# Nanobody mutations against a DUF3127 protein

The target is a DUF3127 domain-containing protein from Bacteroidales, and the sequence used may be just one domain of it. The site consists mostly of strands, with a few loop residues, and mixes aromatic and charged side chains. The binder is a nanobody (VHH).

Target sequence: MEIKGRIIHVLPLQEGVSKAGNPWKKQEYVLETEEQYPRKVCFNLFGDKVDQYPAAIGDDVTVSFDLESREFNGRWYTDVRAWKIEKSAPAAQAVPDMPPMPNDIPPFPPAPAAPDLAPSSTDDLPF

Starting nanobody: QVQLQESGGGLVQAGGSLRLSCAASGTLSSNFMEGWYRQAPGKERELVAGIDFGGDTNYADSVKSRFTISRDNAKNTVYLQMNSLKPEDTAVYYCAAYDIFYDDYDYWGQGTQVTVSS

Structure prediction before any mutation:
């Protein structure tokens, strides 16, 4: 499942050592959707994904996530588990020049489709 | 890392009251439950009372109407008000916080002794 929006909160990092002696960490974020009536979604990254997908307040993102619910004492709780955060291209990445002359503008190709970023085919970045 | 510190235990006569406090050294995520457990000599540790992030509470049947769990978010502290204490309430009381979804990732205090004399 995917959701788009802007990061409006970075909650305190949770970290410790499991009963098996393994370090763990959990990072929660709050995202606000870009709709007529914006909605807020709290999601988390767990383990190595916390370091793999850092995000900051003001980032425009697409979050890939799974849902899991568990019952505790007759009440259902839902976990929003992110496994990927993709940042939108910054608006400041616009080319510094505008088309300079009207007579040299080819017919515009259509604007790029809304970015549906699959992972890059040249994913050579280390962790 | 969050650390939990209990206080407020002691010796009290039957029918008396105590208030236990559990101060957390940091903020817990919204999927953590907080609660009190107790262990009497020769018995297994049992849940006494729990409170979720939204303030909803649950109690063991043996303590309903006598014990009240509450939380002060500004102080990052959970309380257990114990009224009408009975000798069978004698135990070490532990504060705990556990993630509902990640079973191995919980925090426990060191425990505080409550002794109820007849």
């Amino acid at each position: 499942m995917e959701i788009k929006g802007r990061i409006i909160h970075v909650l305190p990092l949770q970290e410790g050592v499991s009963k098996a002696g393994n370090p763990w960490k959990k990072q929660e974020y709050v995202l606000e959707t870009e709709e007529q009536y914006p909605r807020k979604v709290c999601f988390n990254l767990f383990g190595d994904k916390v370091d793999q997908y850092p995000a900051a307040i003001g980032d425009d993102v697409t979050v890939s996530f799974d849902l899991e619910s568990r019952e505790f004492n007759g009440r259902w709780y839902t976990d929003v588990r992110a496994w990927k955060i993709e940042k939108s291209a910054p608006a400041a990445q616009a080319v510094p020049d505008m088309p300079p002359m009207p007579n040299d503008i080819p017919p515009f190709p259509p604007a790029p489709a809304a970015p549906d970023l699959a992972p890059s085919s040249t994913d050579d970045l280390p962790f | 890392q969050v650390q939990l510190q209990e206080s407020g235990g002691g010796l009290v006569q039957a029918g008396g009251s105590l208030r236990l406090s559990c101060a957390a050294s940091g903020t817990l995520s919204s999927n953590f439950m907080e609660g009190w457990y107790r262990q009497a000599p020769g018995k297994e540790r049992e849940l006494v009372a729990g409170i979720d992030f939204g303030g909803d509470t649950n109690y063991a049947d043996s303590v309903k109407s006598r014990f009240t769990i509450s939380r002060d978010n500004a102080k990052n502290t959970v309380y257990l008000q114990m009224n009408s204490l009975k000798p069978e309430d004698t135990a070490v009381y532990y504060c705990a916080a556990y993630d509902i979804f990640y079973d191995d990732y919980d925090y426990w205090g060191q425990g505080t002794q409550v002794t109820v004399s007849s």

All structures and binding effects here are computational predictions, with no experimental measurements behind them. Numbering runs sequentially along each chain, without an antibody scheme. Mutations are always in the binder, and each mutant is built on and compared with the reference, the best design so far.

## CDR1 and the core of CDR3

Calculations indicate that L28I with S29V, both in CDR1, disfavors complex formation. In the reference, L28 only grazes target Q14, while S29 rests against target Q14 and E28. The mutant has no reliable pose, so its contacts are unknown, but a branched, nonpolar valine may be a poor match for these polar neighbors.

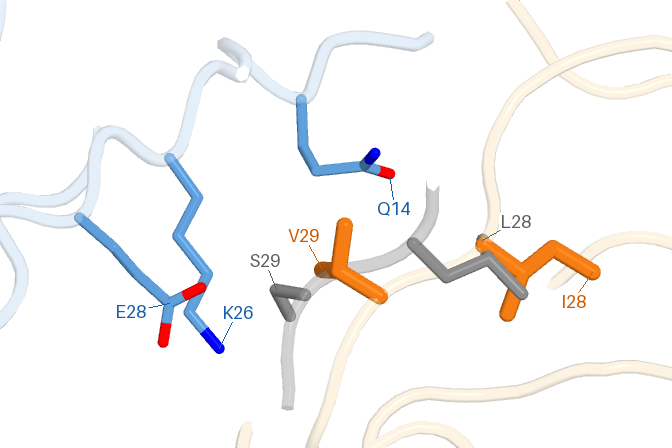
S29V and L28I near target Q14, K26 and E28, with old side chains in gray, new ones in orange and target residues in blue. Each close-up shows one of several predicted models, with close polar atoms joined by dashes; some don't hold up in repeat predictions, and the text doesn't count them.

The predicted effect of I100Q with F101Y in CDR3 is much weaker binding. I100 lies against target R70 and Y77, and F101 against target E68 to R70 and Y77 to D79. Both hydrogen-bond to R70 through their backbones. The mutant cannot be placed with confidence, perhaps because both mutations add polar groups to a closely packed patch.

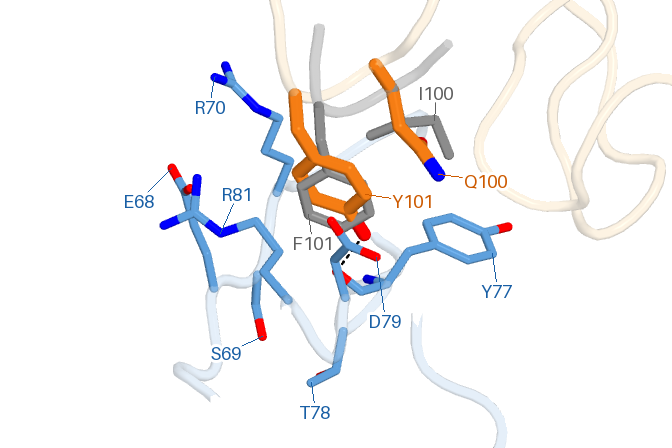
F101Y and I100Q near target R70, Y77, T78 and D79.

Predicted binding by the CDR1 mutant T27Y/L28D trails that of the reference. T27 touches target P12 and makes a backbone hydrogen bond to target Q14. A bulky ring beside a new negative charge could disturb this stretch, but no dependable pose emerges to show how.

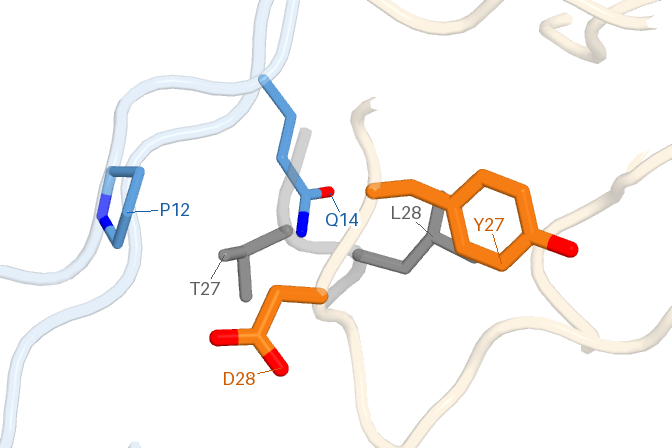
T27Y and L28D beside target P12 and Q14.

By calculation, D52E in CDR2 with F101A in CDR3 strongly disfavors the complex. D52 forms a salt bridge with target R75 and a hydrogen bond with target Y77. Glutamate keeps the charge at greater length, while alanine removes the ring at 101. The mutant's pose is uncertain, and either mutation could contribute.

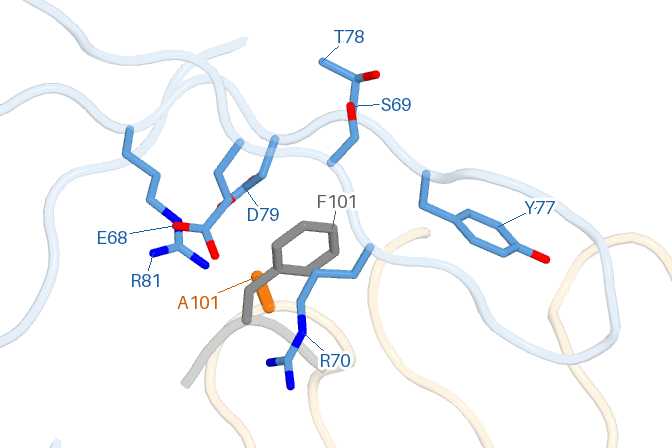
F101A near target R70, Y77, D79 and R81.

L28Q with S29I is expected to weaken binding. Again a branched hydrocarbon replaces the serine beside target Q14 and E28, and again the pose is unresolved. A preference for a small polar residue at 29 would fit, though L28 changes in both cases.

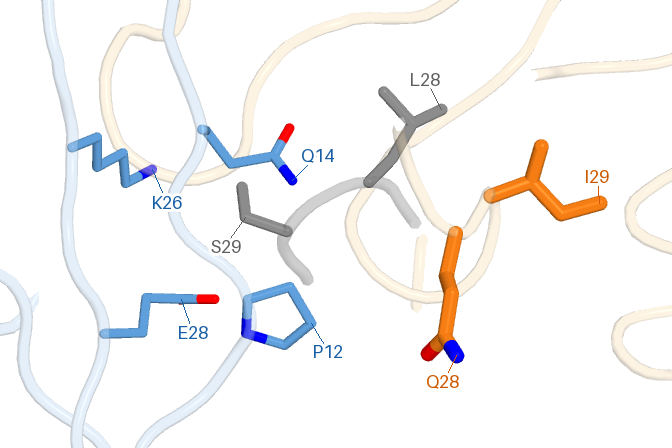
S29I and L28Q near target P12, Q14, K26 and E28, with the mutant laid onto the reference pose.

## The face around target F72, R75 and Y77

Modelled binding by the mutant with D56N in CDR2 and Y98W in CDR3 surpasses that of the reference. The salt bridge from D56 to target R75 gives way to simple packing by N56, and W98 barely reaches target F72, just like the tyrosine before it. These contacts do not explain the gain. Both mutations are carried into the new reference.

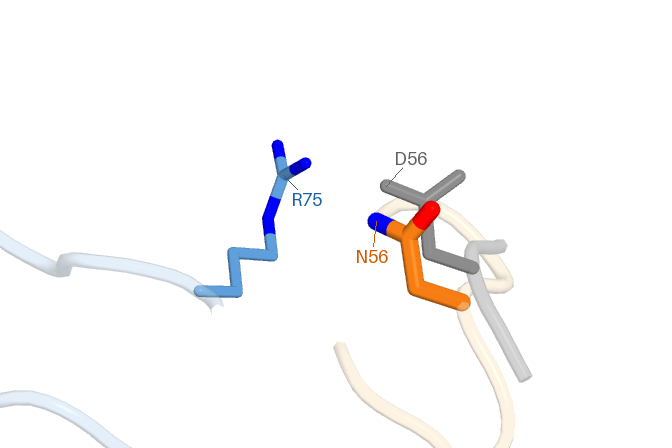
D56N beside target R75.

Calculations indicate that S29Q with F101Y strongly disfavors complex formation. In this reference, S29 hydrogen-bonds to target K26 and, through its backbone, to target Q14. Glutamine is polar but longer, and tyrosine adds a hydroxyl to the ring lying on target R70 and Y77. No trustworthy pose results. F101Y is now common to two large predicted losses, which casts suspicion on it without isolating it.

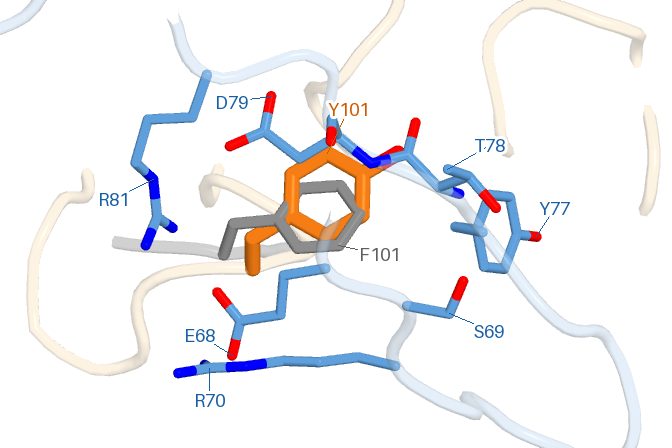
F101Y near target R70, Y77, T78 and D79, with the mutant laid onto the reference pose.

The expected effect of M33I in CDR1 with G54Y in CDR2 is stronger binding. I33 contacts target F72 as methionine did. G54 had no persistent contact, whereas Y54 lies against target R75 and Y77 and hydrogen-bonds to R75. Aromatic rings pair well with arginine and with each other, which may help here.

The pose also shifts, bringing binder F32 onto target Q14 and W24 and binder D52 onto target F72. Binder N31 loses its hydrogen bond to target D79, and binder Y105 leaves target S18. The gain cannot be assigned to either mutation alone, and both join the reference.

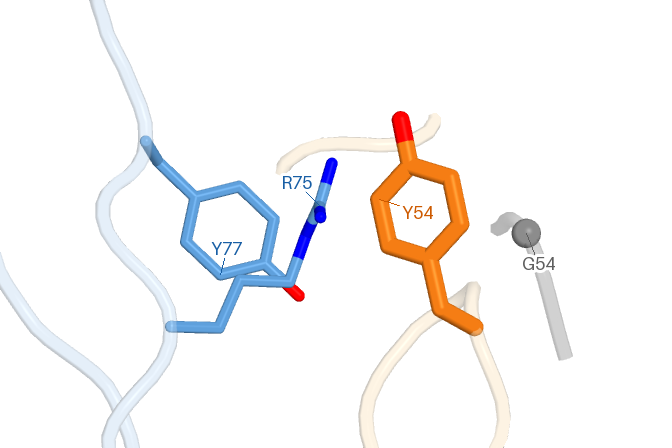
G54Y beside target R75 and Y77.

Predicted binding by I33L/F101W falls far behind that of the reference. L33 still meets target F72. W101 keeps contact with target R70 and Y77 to D79, but loses target S69 and the backbone hydrogen bond to R70. Next door, binder Y102 loses its hydrogen bond to target D79. The larger ring may be pushing CDR3 out of position.

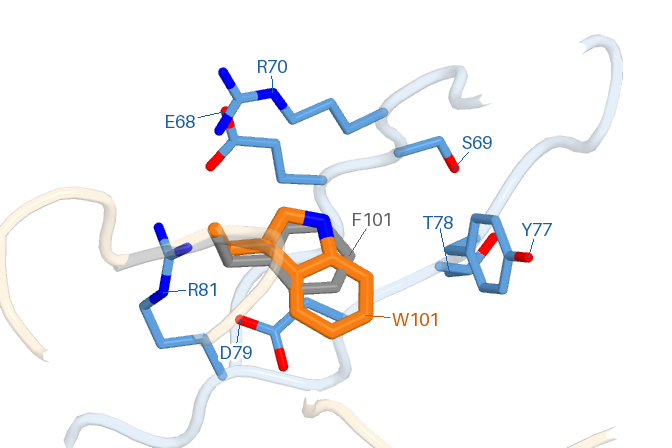
F101W near target S69, R70, Y77 and D79.

## The patch around target W24 and K26

In the calculations, S30N with N31D in CDR1 favors complex formation. S30 only brushed target Y77, and N30 has no lasting contact. N31 was at the edge of contact with target K26, Y77 and D79, whereas D31 forms a salt bridge with K26. This attraction plausibly outweighs repulsion from nearby target E28 and D79, although N30 could act indirectly. Binder S29 also gains a hydrogen bond to target E28, and binder D104 reaches target S18. The double mutant becomes the reference.

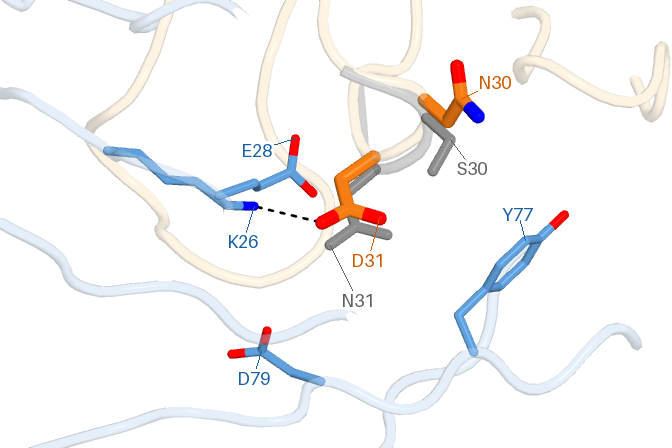
N31D and S30N near target K26, E28, Y77 and D79.

Binding is predicted to weaken with D52F in CDR2 and Y105Q in CDR3. F52 keeps the packing on target F72 and Y77 but cannot hydrogen-bond to Y77 as aspartate did. Q105 stays against target W24, K26 and F46 but lacks the tyrosine's hydrogen bond to the backbone of target G47. Binder Y102 and D106 also lose hydrogen bonds to target R81 and K19, respectively, so the cost may be spread across the interface.

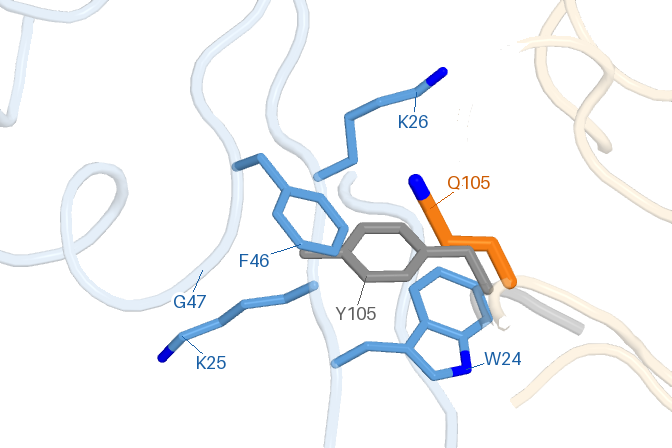
Y105Q near target W24, K26, F46 and G47.

Computed binding by the mutant with N58K in CDR2 and Y105M resembles that of the reference. K58 rests on target F72 as asparagine did. M105 also gives up the bond to target G47, but covers target W24, K26 and F46 and reaches Q14. That bond therefore seems dispensable, at least when a sizeable hydrophobic side chain fills the space. The reference is unchanged.

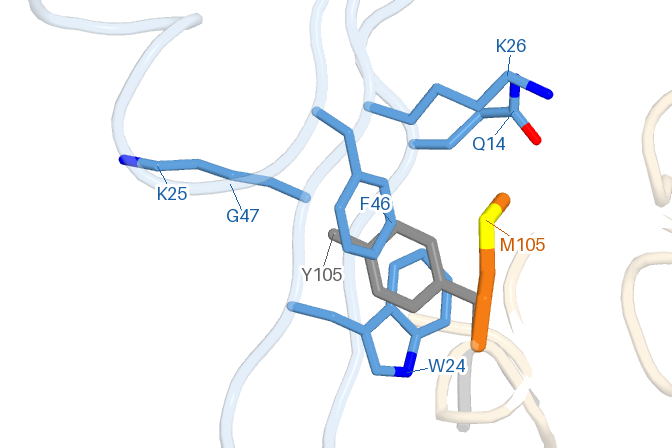
Y105M near target Q14, W24, K26 and F46.

## The CDR2 flank and CDR3 near target S18

Calculations indicate that N58K with D104E is roughly neutral toward complex formation. K58 contacts target N73 as well as F72. D104 sat against target S18, while the longer E104 only skims target S18, N22 and W24. Neither position seems very demanding, and neither mutation is kept.

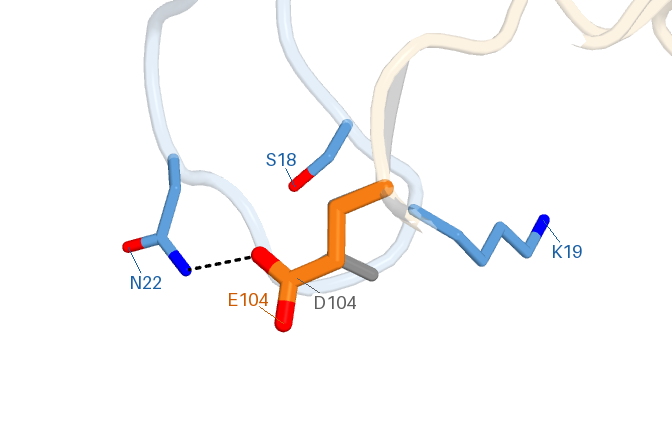
D104E near target S18, K19 and N22.

The expected effect of I33V with Y54L is weaker binding. The smaller V33 still touches target F72. L54 keeps target R75 but loses Y77, which binder F53 now contacts. Farther off, binder Y102 loses its hydrogen bond to target D79 and binder Y105 leaves target K26, suggesting a subtly different fit.

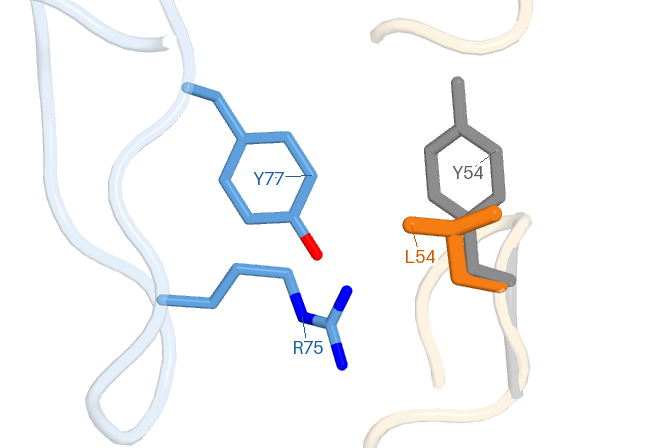
Y54L beside target R75 and Y77, with the reference binder laid onto the mutant's pose.

Predicted binding by Y54L/D104E is about level with that of the reference, which stays in place. L54 again contacts only target R75, and E104 rests on target S18 as aspartate did. Leucine thus appears tolerable at 54. The previous loss more likely comes from I33V, alone or in combination with Y54L.

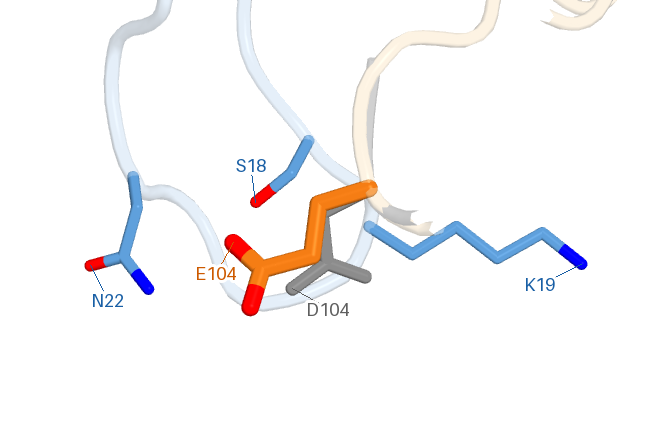
D104E beside target S18, K19 and N22.

By calculation, F101G with D104F strongly disfavors the complex. Glycine abandons the packing on target R70 and Y77 to D79, leaving a backbone hydrogen bond to target R81. Positions 100 and 101 both lose their backbone bonds to R70, and F104 hardly reaches target S18 and W24. Losing the ring that probably anchors CDR3 is the likelier cause.

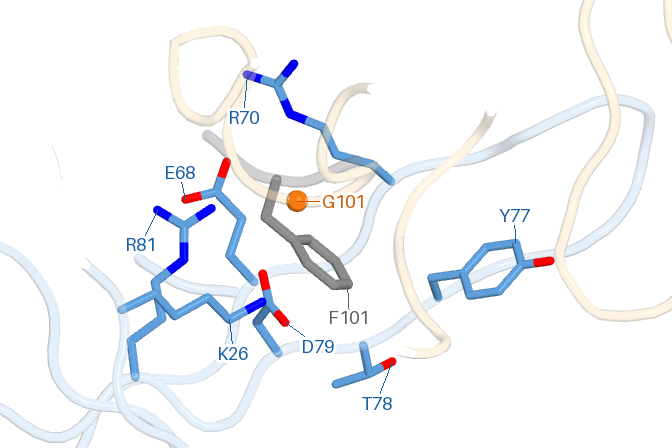
F101G near target R70, Y77, D79 and R81.

## The whole interface

The best design is the reference established by S30N/N31D, which also carries M33I, G54Y, D56N and Y98W. It is predicted to bind far better than the starting nanobody, with moderate confidence in the modelled interface.

Final nanobody: QVQLQESGGGLVQAGGSLRLSCAASGTLSNDFIEGWYRQAPGKERELVAGIDFYGNTNYADSVKSRFTISRDNAKNTVYLQMNSLKPEDTAVYYCAAWDIFYDDYDYWGQGTQVTVSS

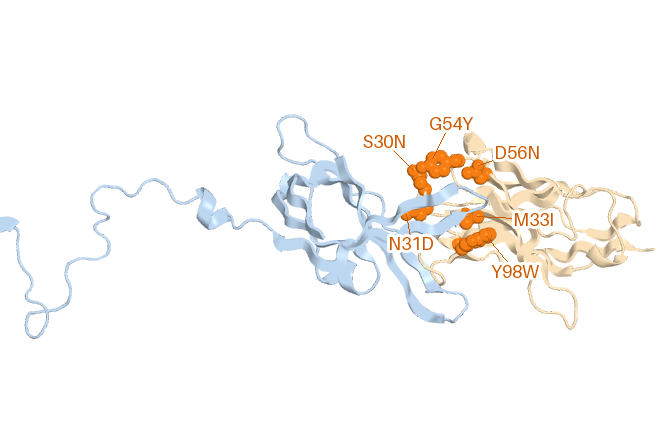
The final complex, with the target in pale blue, the binder in pale orange and side chains that differ from the start as orange spheres.

The predictions favor an interface built around CDR3, with phenylalanine at binder position 101 against target R70 and Y77 to D79. Every mutant replacing it with tyrosine, tryptophan, alanine or glycine fares far worse, though each carries a second mutation. Binder Y102, never varied, hydrogen-bonds to target N44, D79 and R81. Position 105 appears to suit a large side chain with hydrophobic surface, tyrosine or methionine, against target W24, K26 and F46.

Around this core, the favored design pairs acids with the target's basic residues: binder D31 and D99 with target K26, D103 with R70, and D106 with K19. Not every salt bridge is needed, since neutral asparagine serves at 56. On the target's F72 and Y77 face, the predictions favor isoleucine at 33, aspartate at 52, and tyrosine or possibly leucine at 54. Positions 58 and 104 tolerate lysine and glutamate, respectively.

The changes to avoid are replacing F101, enlarging the small polar S29 and altering T27 or L28 beside it. Because all mutations come in pairs, these preferences remain inferences from the predictions.